# Nanobody variants against a Rieske domain-containing protein

The target, a Rieske domain-containing protein from Mortierellaceae: MIKVIEIPQPGRYPPQKRIAVSFFHNKWYAFINICPHQGSALSRGTMTDIEDMGIVWGAGVTCSLHSWTFDVSSGQSDSTRFVIDTHDVKEIDGHVFVSEKPKNGHIAGPRRDFGGREMN

The starting nanobody, numbered sequentially along its chain: QVQLVESGGGLVQAGDSLRLSCAASGRTFGIGGMGWFRQAPGKERERVASISYDGDDTDYADSVKGRFTISRDNAKRTLYLQMNTLKPEDTAVYYCAARYGFRELYWGQGTQVTVSS

Predicted complex (target, then binder):
Amino acid sequence: MIKVIEIPQPGRYPPQKRIAVSFFHNKWYAFINICPHQGSALSRGTMTDIEDMGIVWGAGVTCSLHSWTFDVSSGQSDSTRFVIDTHDVKEIDGHVFVSEKPKNGHIAGPRRDFGGREMN
Amino acid sequence: QVQLVESGGGLVQAGDSLRLSCAASGRTFGIGGMGWFRQAPGKERERVASISYDGDDTDYADSVKGRFTISRDNAKRTLYLQMNTLKPEDTAVYYCAARYGFRELYWGQGTQVTVSS
Repeated sequence: MIKVIEIPQPGRYPPQKRIAVSFFHNKWYAFINICPHQGSALSRGTMTDIEDMGIVWGAGVTCSLHSWTFDVSSGQSDSTRFVIDTHDVKEIDGHVFVSEKPKNGHIAGPRRDFGGREMN
Repeated sequence: QVQLVESGGGLVQAGDSLRLSCAASGRTFGIGGMGWFRQAPGKERERVASISYDGDDTDYADSVKGRFTISRDNAKRTLYLQMNTLKPEDTAVYYCAARYGFRELYWGQGTQVTVSS
């Protein structure tokens, strides 16, 4: 269950950035709502555990079109060298706050957001 | 192309503390989860602690809960393990591990921790 919000991106077009937000296994995650493959909405995808050796290492989102899966913390994937922007999320007094700047800006890799618009 | 190098191991007495560090290098560092594993002679390698990229989703083996703390500093590309109240049973080679994507797990060469009574 992935919801979409808009956050401002001052001085850019479009003036709003669409962010997928999910509460998954007792933690909030936020990431750009655009799969870098063909621009599909990641909010139509599926949240999953990143599991190996009986250990849950983190969480990922799988794009509904071509099953590319991205780590929703680092933004990285086995399927591609593209990186998706991820954002900090905090819950304070029952309110959820999402950072304006990506938390993963230091991670190398091409970002492709198709001008900030999902291709539905 | 990720290299992991552990440091901070050594010989200590029971009850002492040690802090392990794991330095990661490579152009794609900043990948998902990281963790500490250990292997004592004649035993299988076991997970000690794991941490998400964000640093706020951690898990610990029952044998170390309350004594060990995992943390990471993504700006320095470094993973840490603070080991307090060490016991002889903690004697092992400690390995750093980092996950790149969903299928690749990278390992360091390990650092020896020896706890004498």

All structures and rankings here are computed predictions, with no measurement of binding behind them.

## The CDR1 glycines and CDR3

What happens when the nanobody takes G32R in CDR1 and R99E in CDR3? The variant ranks lower than the start. G32 only grazes the target's D71 and S74, while R99 lies against its W57 and forms a salt bridge with its D52. Afterward, no reliable pose is predicted. Arginine may crowd the site, or glutamate may repel D52, but the paired swaps cannot be judged separately.

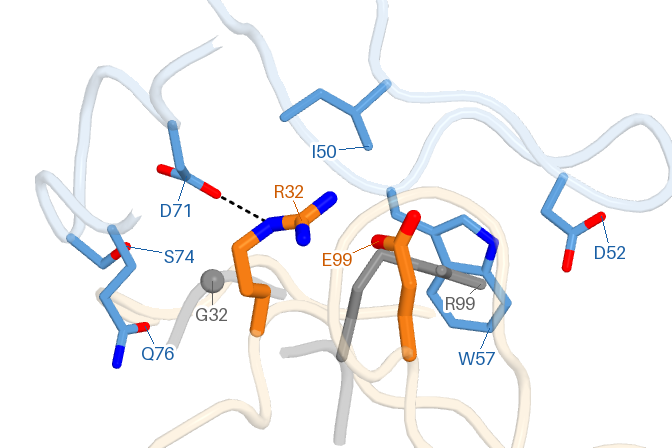
G32R and R99E near target D52, W57, D71 and S74, with old side chains gray, new ones orange and target residues blue. In every panel, a dashed line is a polar contact in that particular model; the text goes by what most predictions agree on, which may be fewer bonds.

How does F102V in CDR3 compare with the start? It ranks about level and is not kept. Phenylalanine rests on target I50, T69 and F70, and its backbone hydrogen-bonds to D78. Valine loses F70 and that bond but touches I50, T69 and D78, while the binder's F29 gains a backbone hydrogen bond to target Q76. A smaller nonpolar group seems tolerable here.

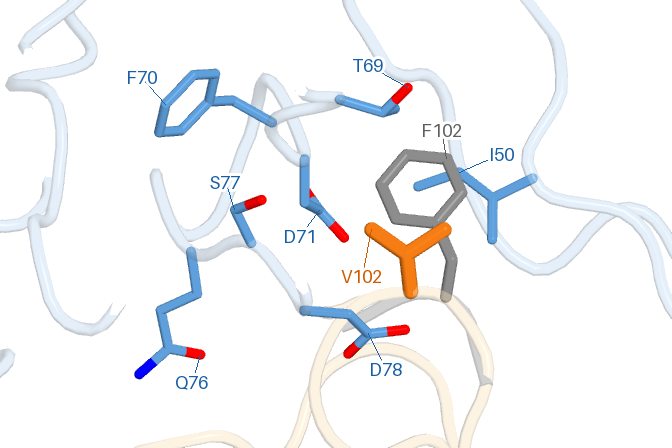
F102V with target I50, T69, F70 and D78.

And L105V, also in CDR3? This variant ranks lower. Leucine sits against target M53 and W57, and with valine the complex cannot be modelled confidently. The shorter side chain may fail to reach this hydrophobic patch.

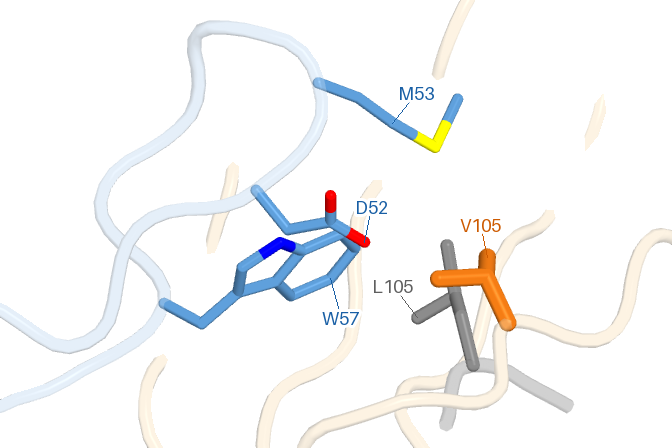
L105V with target D52, M53 and W57.

What does G33A do in CDR1? It lowers the ranking, so the start remains the best design so far. Glycine just brushes target W57, and alanine yields no dependable pose. Perhaps even a methyl group is too much, or the loop needs glycine's backbone freedom.

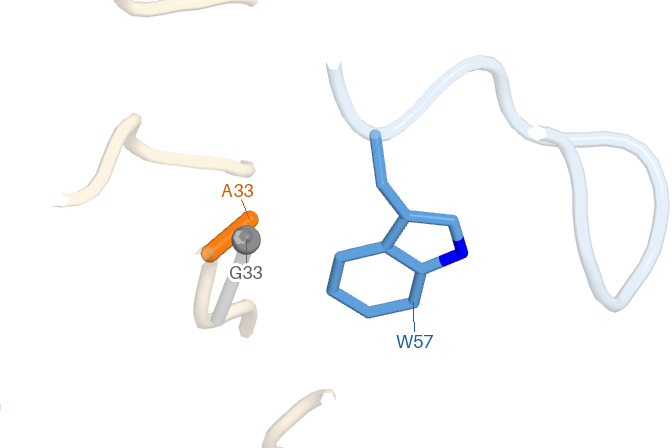
G33A beside target W57.

## CDR2 and positions 99 and 31

How does Y53D in CDR2 fare? It ranks higher and is carried forward. Tyrosine lies against target S73 and H106, hydrogen-bonding to the latter. Aspartate instead forms salt bridges with target K27 and K103 and a hydrogen bond to S73, so its charge appears well matched to the lysines.

The pose also shifts. The binder's D54 gives up its bonds to S73 and K103, and its D56 loses the bridge to K27. In CDR1, R27 gains a backbone hydrogen bond to target H106, T28 meets I107, and I31 meets S73. This rearrangement may contribute too.

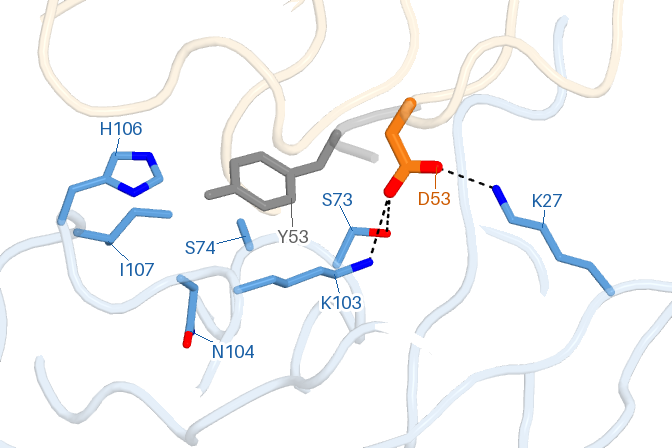
Y53D with target K27, S73, K103 and H106.

On this new background, what comes of R99Y in CDR3? The ranking is essentially unchanged, and arginine stays. Tyrosine keeps the contact with target W57 and trades the D52 salt bridge for packing against I50, while the binder's Y100 gains contact with target Q76. The new packing may offset the lost charge pair.

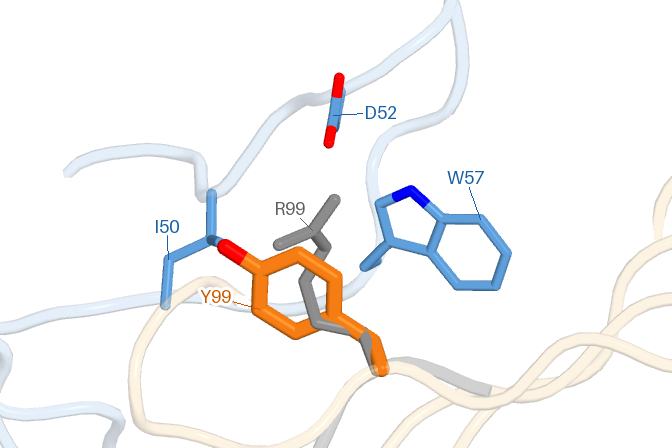
R99Y with target I50, D52 and W57.

Where does I31L in CDR1 land? Ranking higher, it becomes the best design so far. Isoleucine touches target S73, S74, H106 and I107. Leucine keeps these and also reaches K103 and N104, and the binder's R27 settles against H106. The two side chains are isomers, so the gain probably comes from shape: leucine branches farther from the backbone.

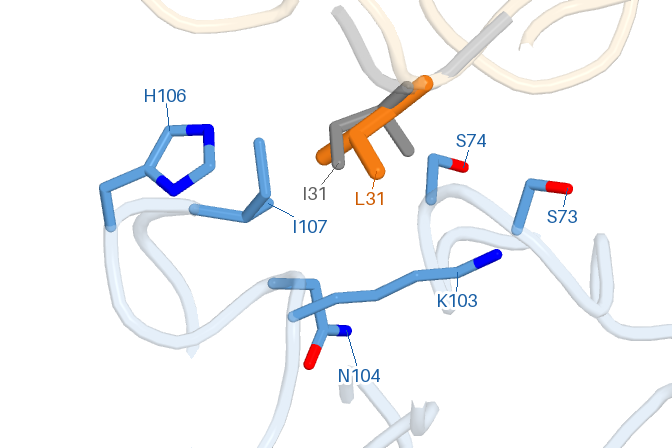
I31L among target S73, S74, K103, N104, H106 and I107.

## CDR1 alongside CDR3

With Y53D and I31L in place, what is the effect of G30R in CDR1? The variant ranks far lower. G30 has no consistent contact with the target, and arginine leaves the pose uncertain, so contacts do not explain the drop. The loop may depend on glycine's small size or flexibility.

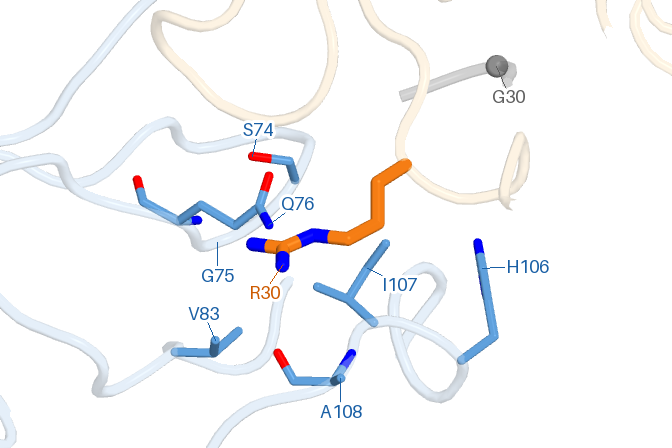
G30R laid onto the earlier design's pose, near target S74, Q76, H106 and I107.

What about G33P, in the same loop? It too ranks much lower. By now G33 makes a backbone-to-backbone hydrogen bond with target W57, and with proline no trustworthy pose emerges. Proline lacks an amide hydrogen and stiffens the chain. Since alanine also ranked lower, though, a need for glycine itself is the more economical reading.

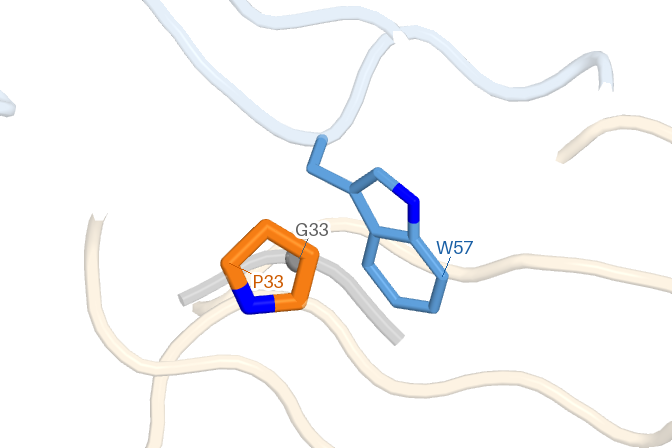
G33P beside target W57.

How do L31R and G35S, both in CDR1, perform together? The pair ranks lower than the best design so far. Arginine only skims target S73 and S74, abandoning leucine's contacts with K103, N104, H106 and I107. The binder's R27 and T28 also let go of H106 and I107. Serine lies more closely against target W57 than glycine does, and the binder's R103 gains contact with target D78. The loosened packing around position 31 is a plausible cause, though neither swap is tested alone.

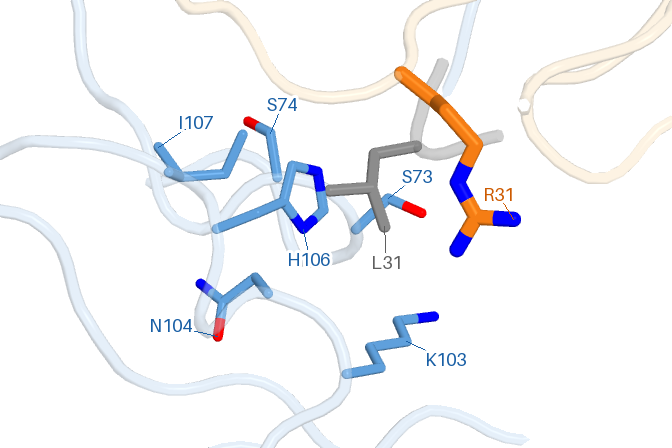
L31R with target S73, S74, K103, N104, H106 and I107.

What does F102D do in CDR3? The ranking goes down. Phenylalanine here covers target I50, T69, F70, S77 and D78, whereas aspartate touches only D78, another acid. Given that valine was tolerated, the trouble is probably lost nonpolar packing and an unsuitable charge, more than the missing ring.

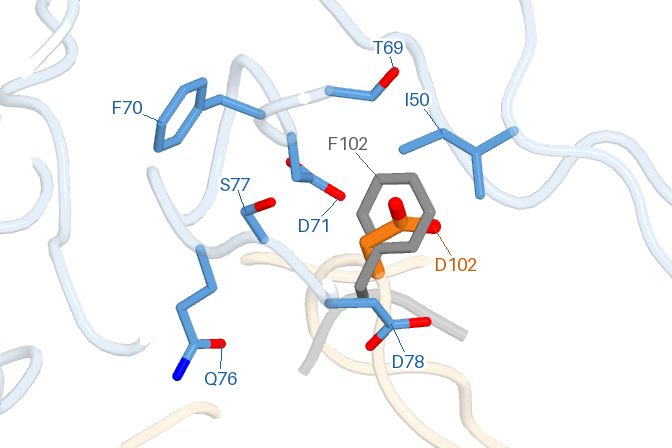
F102D with target I50, T69, F70, S77 and D78.

What follows from combining L31H in CDR1 with R99N in CDR3? This variant ranks far lower. Of leucine's target partners, histidine keeps only S74 and H106. R99 now lies against target I50 and W57, and the shorter asparagine retains just W57. Elsewhere, the binder's G33 loses its bond to W57, its R27 stops packing against H106, and framework F37 leaves target M53. Both sites thin out, so either swap could be responsible.

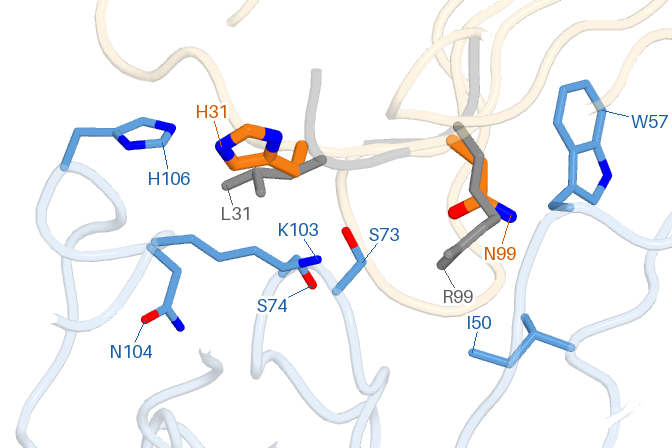
L31H and R99N with target I50, W57, S74 and H106.

## Charged positions and the loop flanks

How does CDR2 respond to D53E with D54T? The ranking falls far below that of the best design so far. The binder's D53 engages target K27, K103 and S73, and its D54 also pairs with K27. The variant has no convincing pose. Glutamate may be too long for this network, and threonine removes a charge, but their effects cannot be separated.

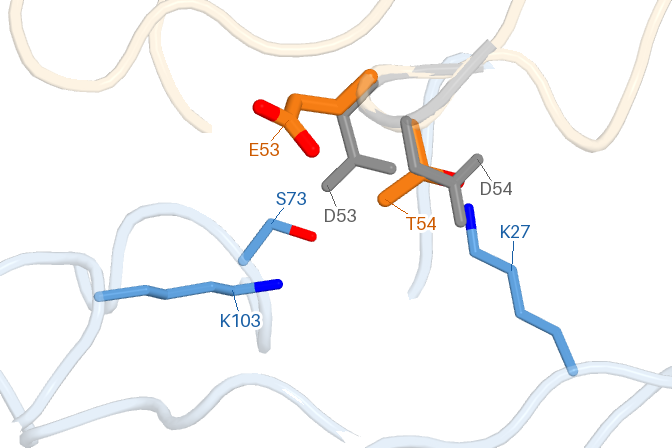
D53E and D54T laid onto the earlier design's pose, with target K27, S73 and K103.

What is the result of R99K in CDR3? It ranks higher and joins Y53D and I31L. On this background arginine touches target I50 and W57 without a salt bridge. Lysine keeps both contacts and pairs with D52. Its slimmer chain seems able to combine nonpolar packing with charge pairing, where tyrosine offered the packing without the charge.

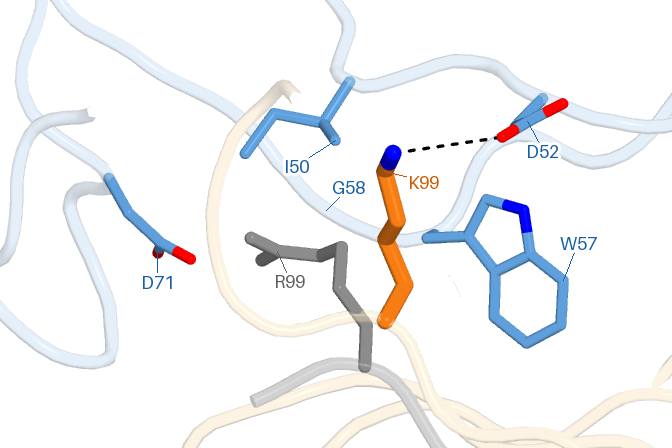
R99K with target I50, D52, W57 and D71.

Where does G30R in CDR1 rank when joined by F102L in CDR3? Lower than the best design so far. Unlike glycine, arginine engages the target, forming a salt bridge with D78 and hydrogen bonds to the backbone of S77 and T80. Leucine keeps target I50, T69 and D78, adding a backbone hydrogen bond to D78, but loses F70 and D71.

The pose shifts, and the binder's F29 gains a backbone bond to target Q76. However, its L31 leaves S73 and S74, its R27 loses the backbone bond to H106, and its D53 comes near the like-charged target D71. New bonds apparently do not repay the disruption, although leucine's share is unknown.

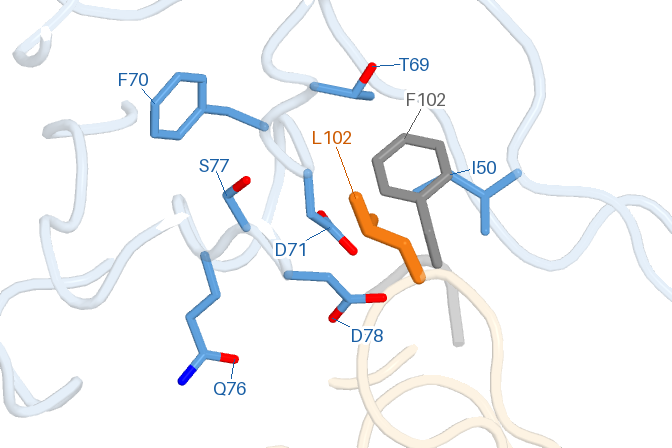
F102L with target I50, T69, F70, D71 and D78.

How do R27Q in CDR1 and L105Y in CDR3 fare together? They rank higher, and both are kept. Glutamine preserves the backbone hydrogen bond to target H106, gives up arginine's bond to that residue's backbone, and lies against I107. Tyrosine retains leucine's packing on target D52, M53 and W57 and adds a hydrogen bond to D52.

The binder's K99 moves its salt bridge from target D52 to D71, its G101 switches a backbone bond from D71 to Q76, and its R103 bonds to the backbone of target E51. A hydroxyl-bearing ring plausibly suits a greasy patch edged by an acid, but neither swap can take sole credit.

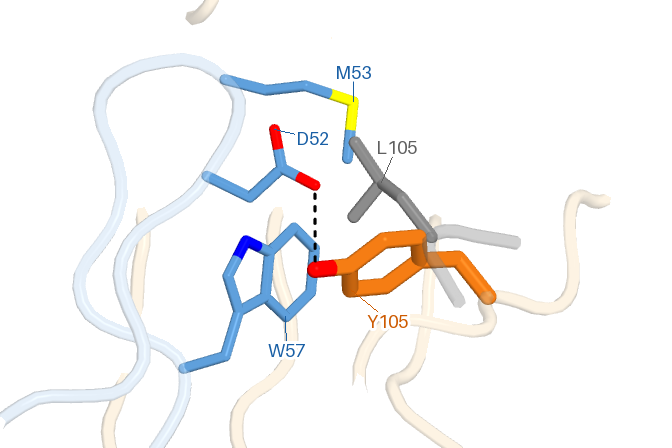
L105Y with target D52, M53 and W57.

## What the target favors

The best design overall carries R27Q, I31L, Y53D, R99K and L105Y. It ranks far higher than the start, and its interface is predicted with confidence.

Its sequence: QVQLVESGGGLVQAGDSLRLSCAASGQTFGLGGMGWFRQAPGKERERVASISDDGDDTDYADSVKGRFTISRDNAKRTLYLQMNTLKPEDTAVYYCAAKYGFREYYWGQGTQVTVSS

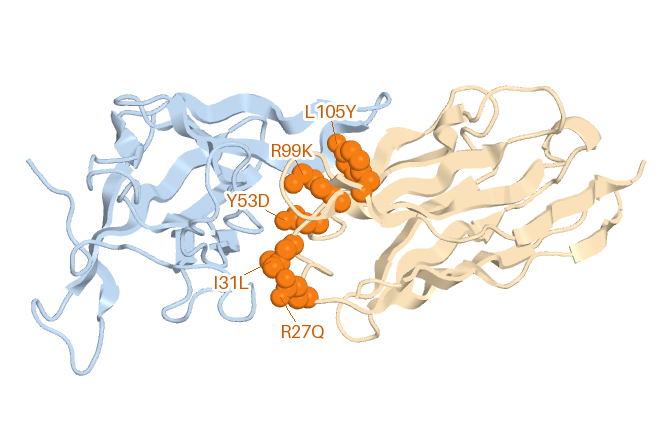
The final complex, with the target pale blue, the binder pale orange and side chains that differ from the start as orange spheres.

The predictions favor hydrophobic cover for the target's M53, I55 and W57, supplied by the binder's framework F37 and W107 and a large side chain at 105. They favor a nonpolar residue at binder position 102, against target I50 and T69, and leucine at 31, between the target's S73–S74 and K103–I107 loops. Glutamine at 27 fits beside target H106 and I107, though it is tested only with Y105.

Charge is favored where it meets a partner: binder aspartates at 53 and 54 facing the target's K27 and K103, and lysine at 99, which packs against target I50 and W57 while reaching D52 or D71.

The predictions argue against replacing the binder's G30 or G33, shortening 105 to valine, or putting an acid at 102. Evidence from paired swaps alone also cautions against arginine at 32, arginine or histidine at 31, glutamate or asparagine at 99, and altering the CDR2 aspartate pair.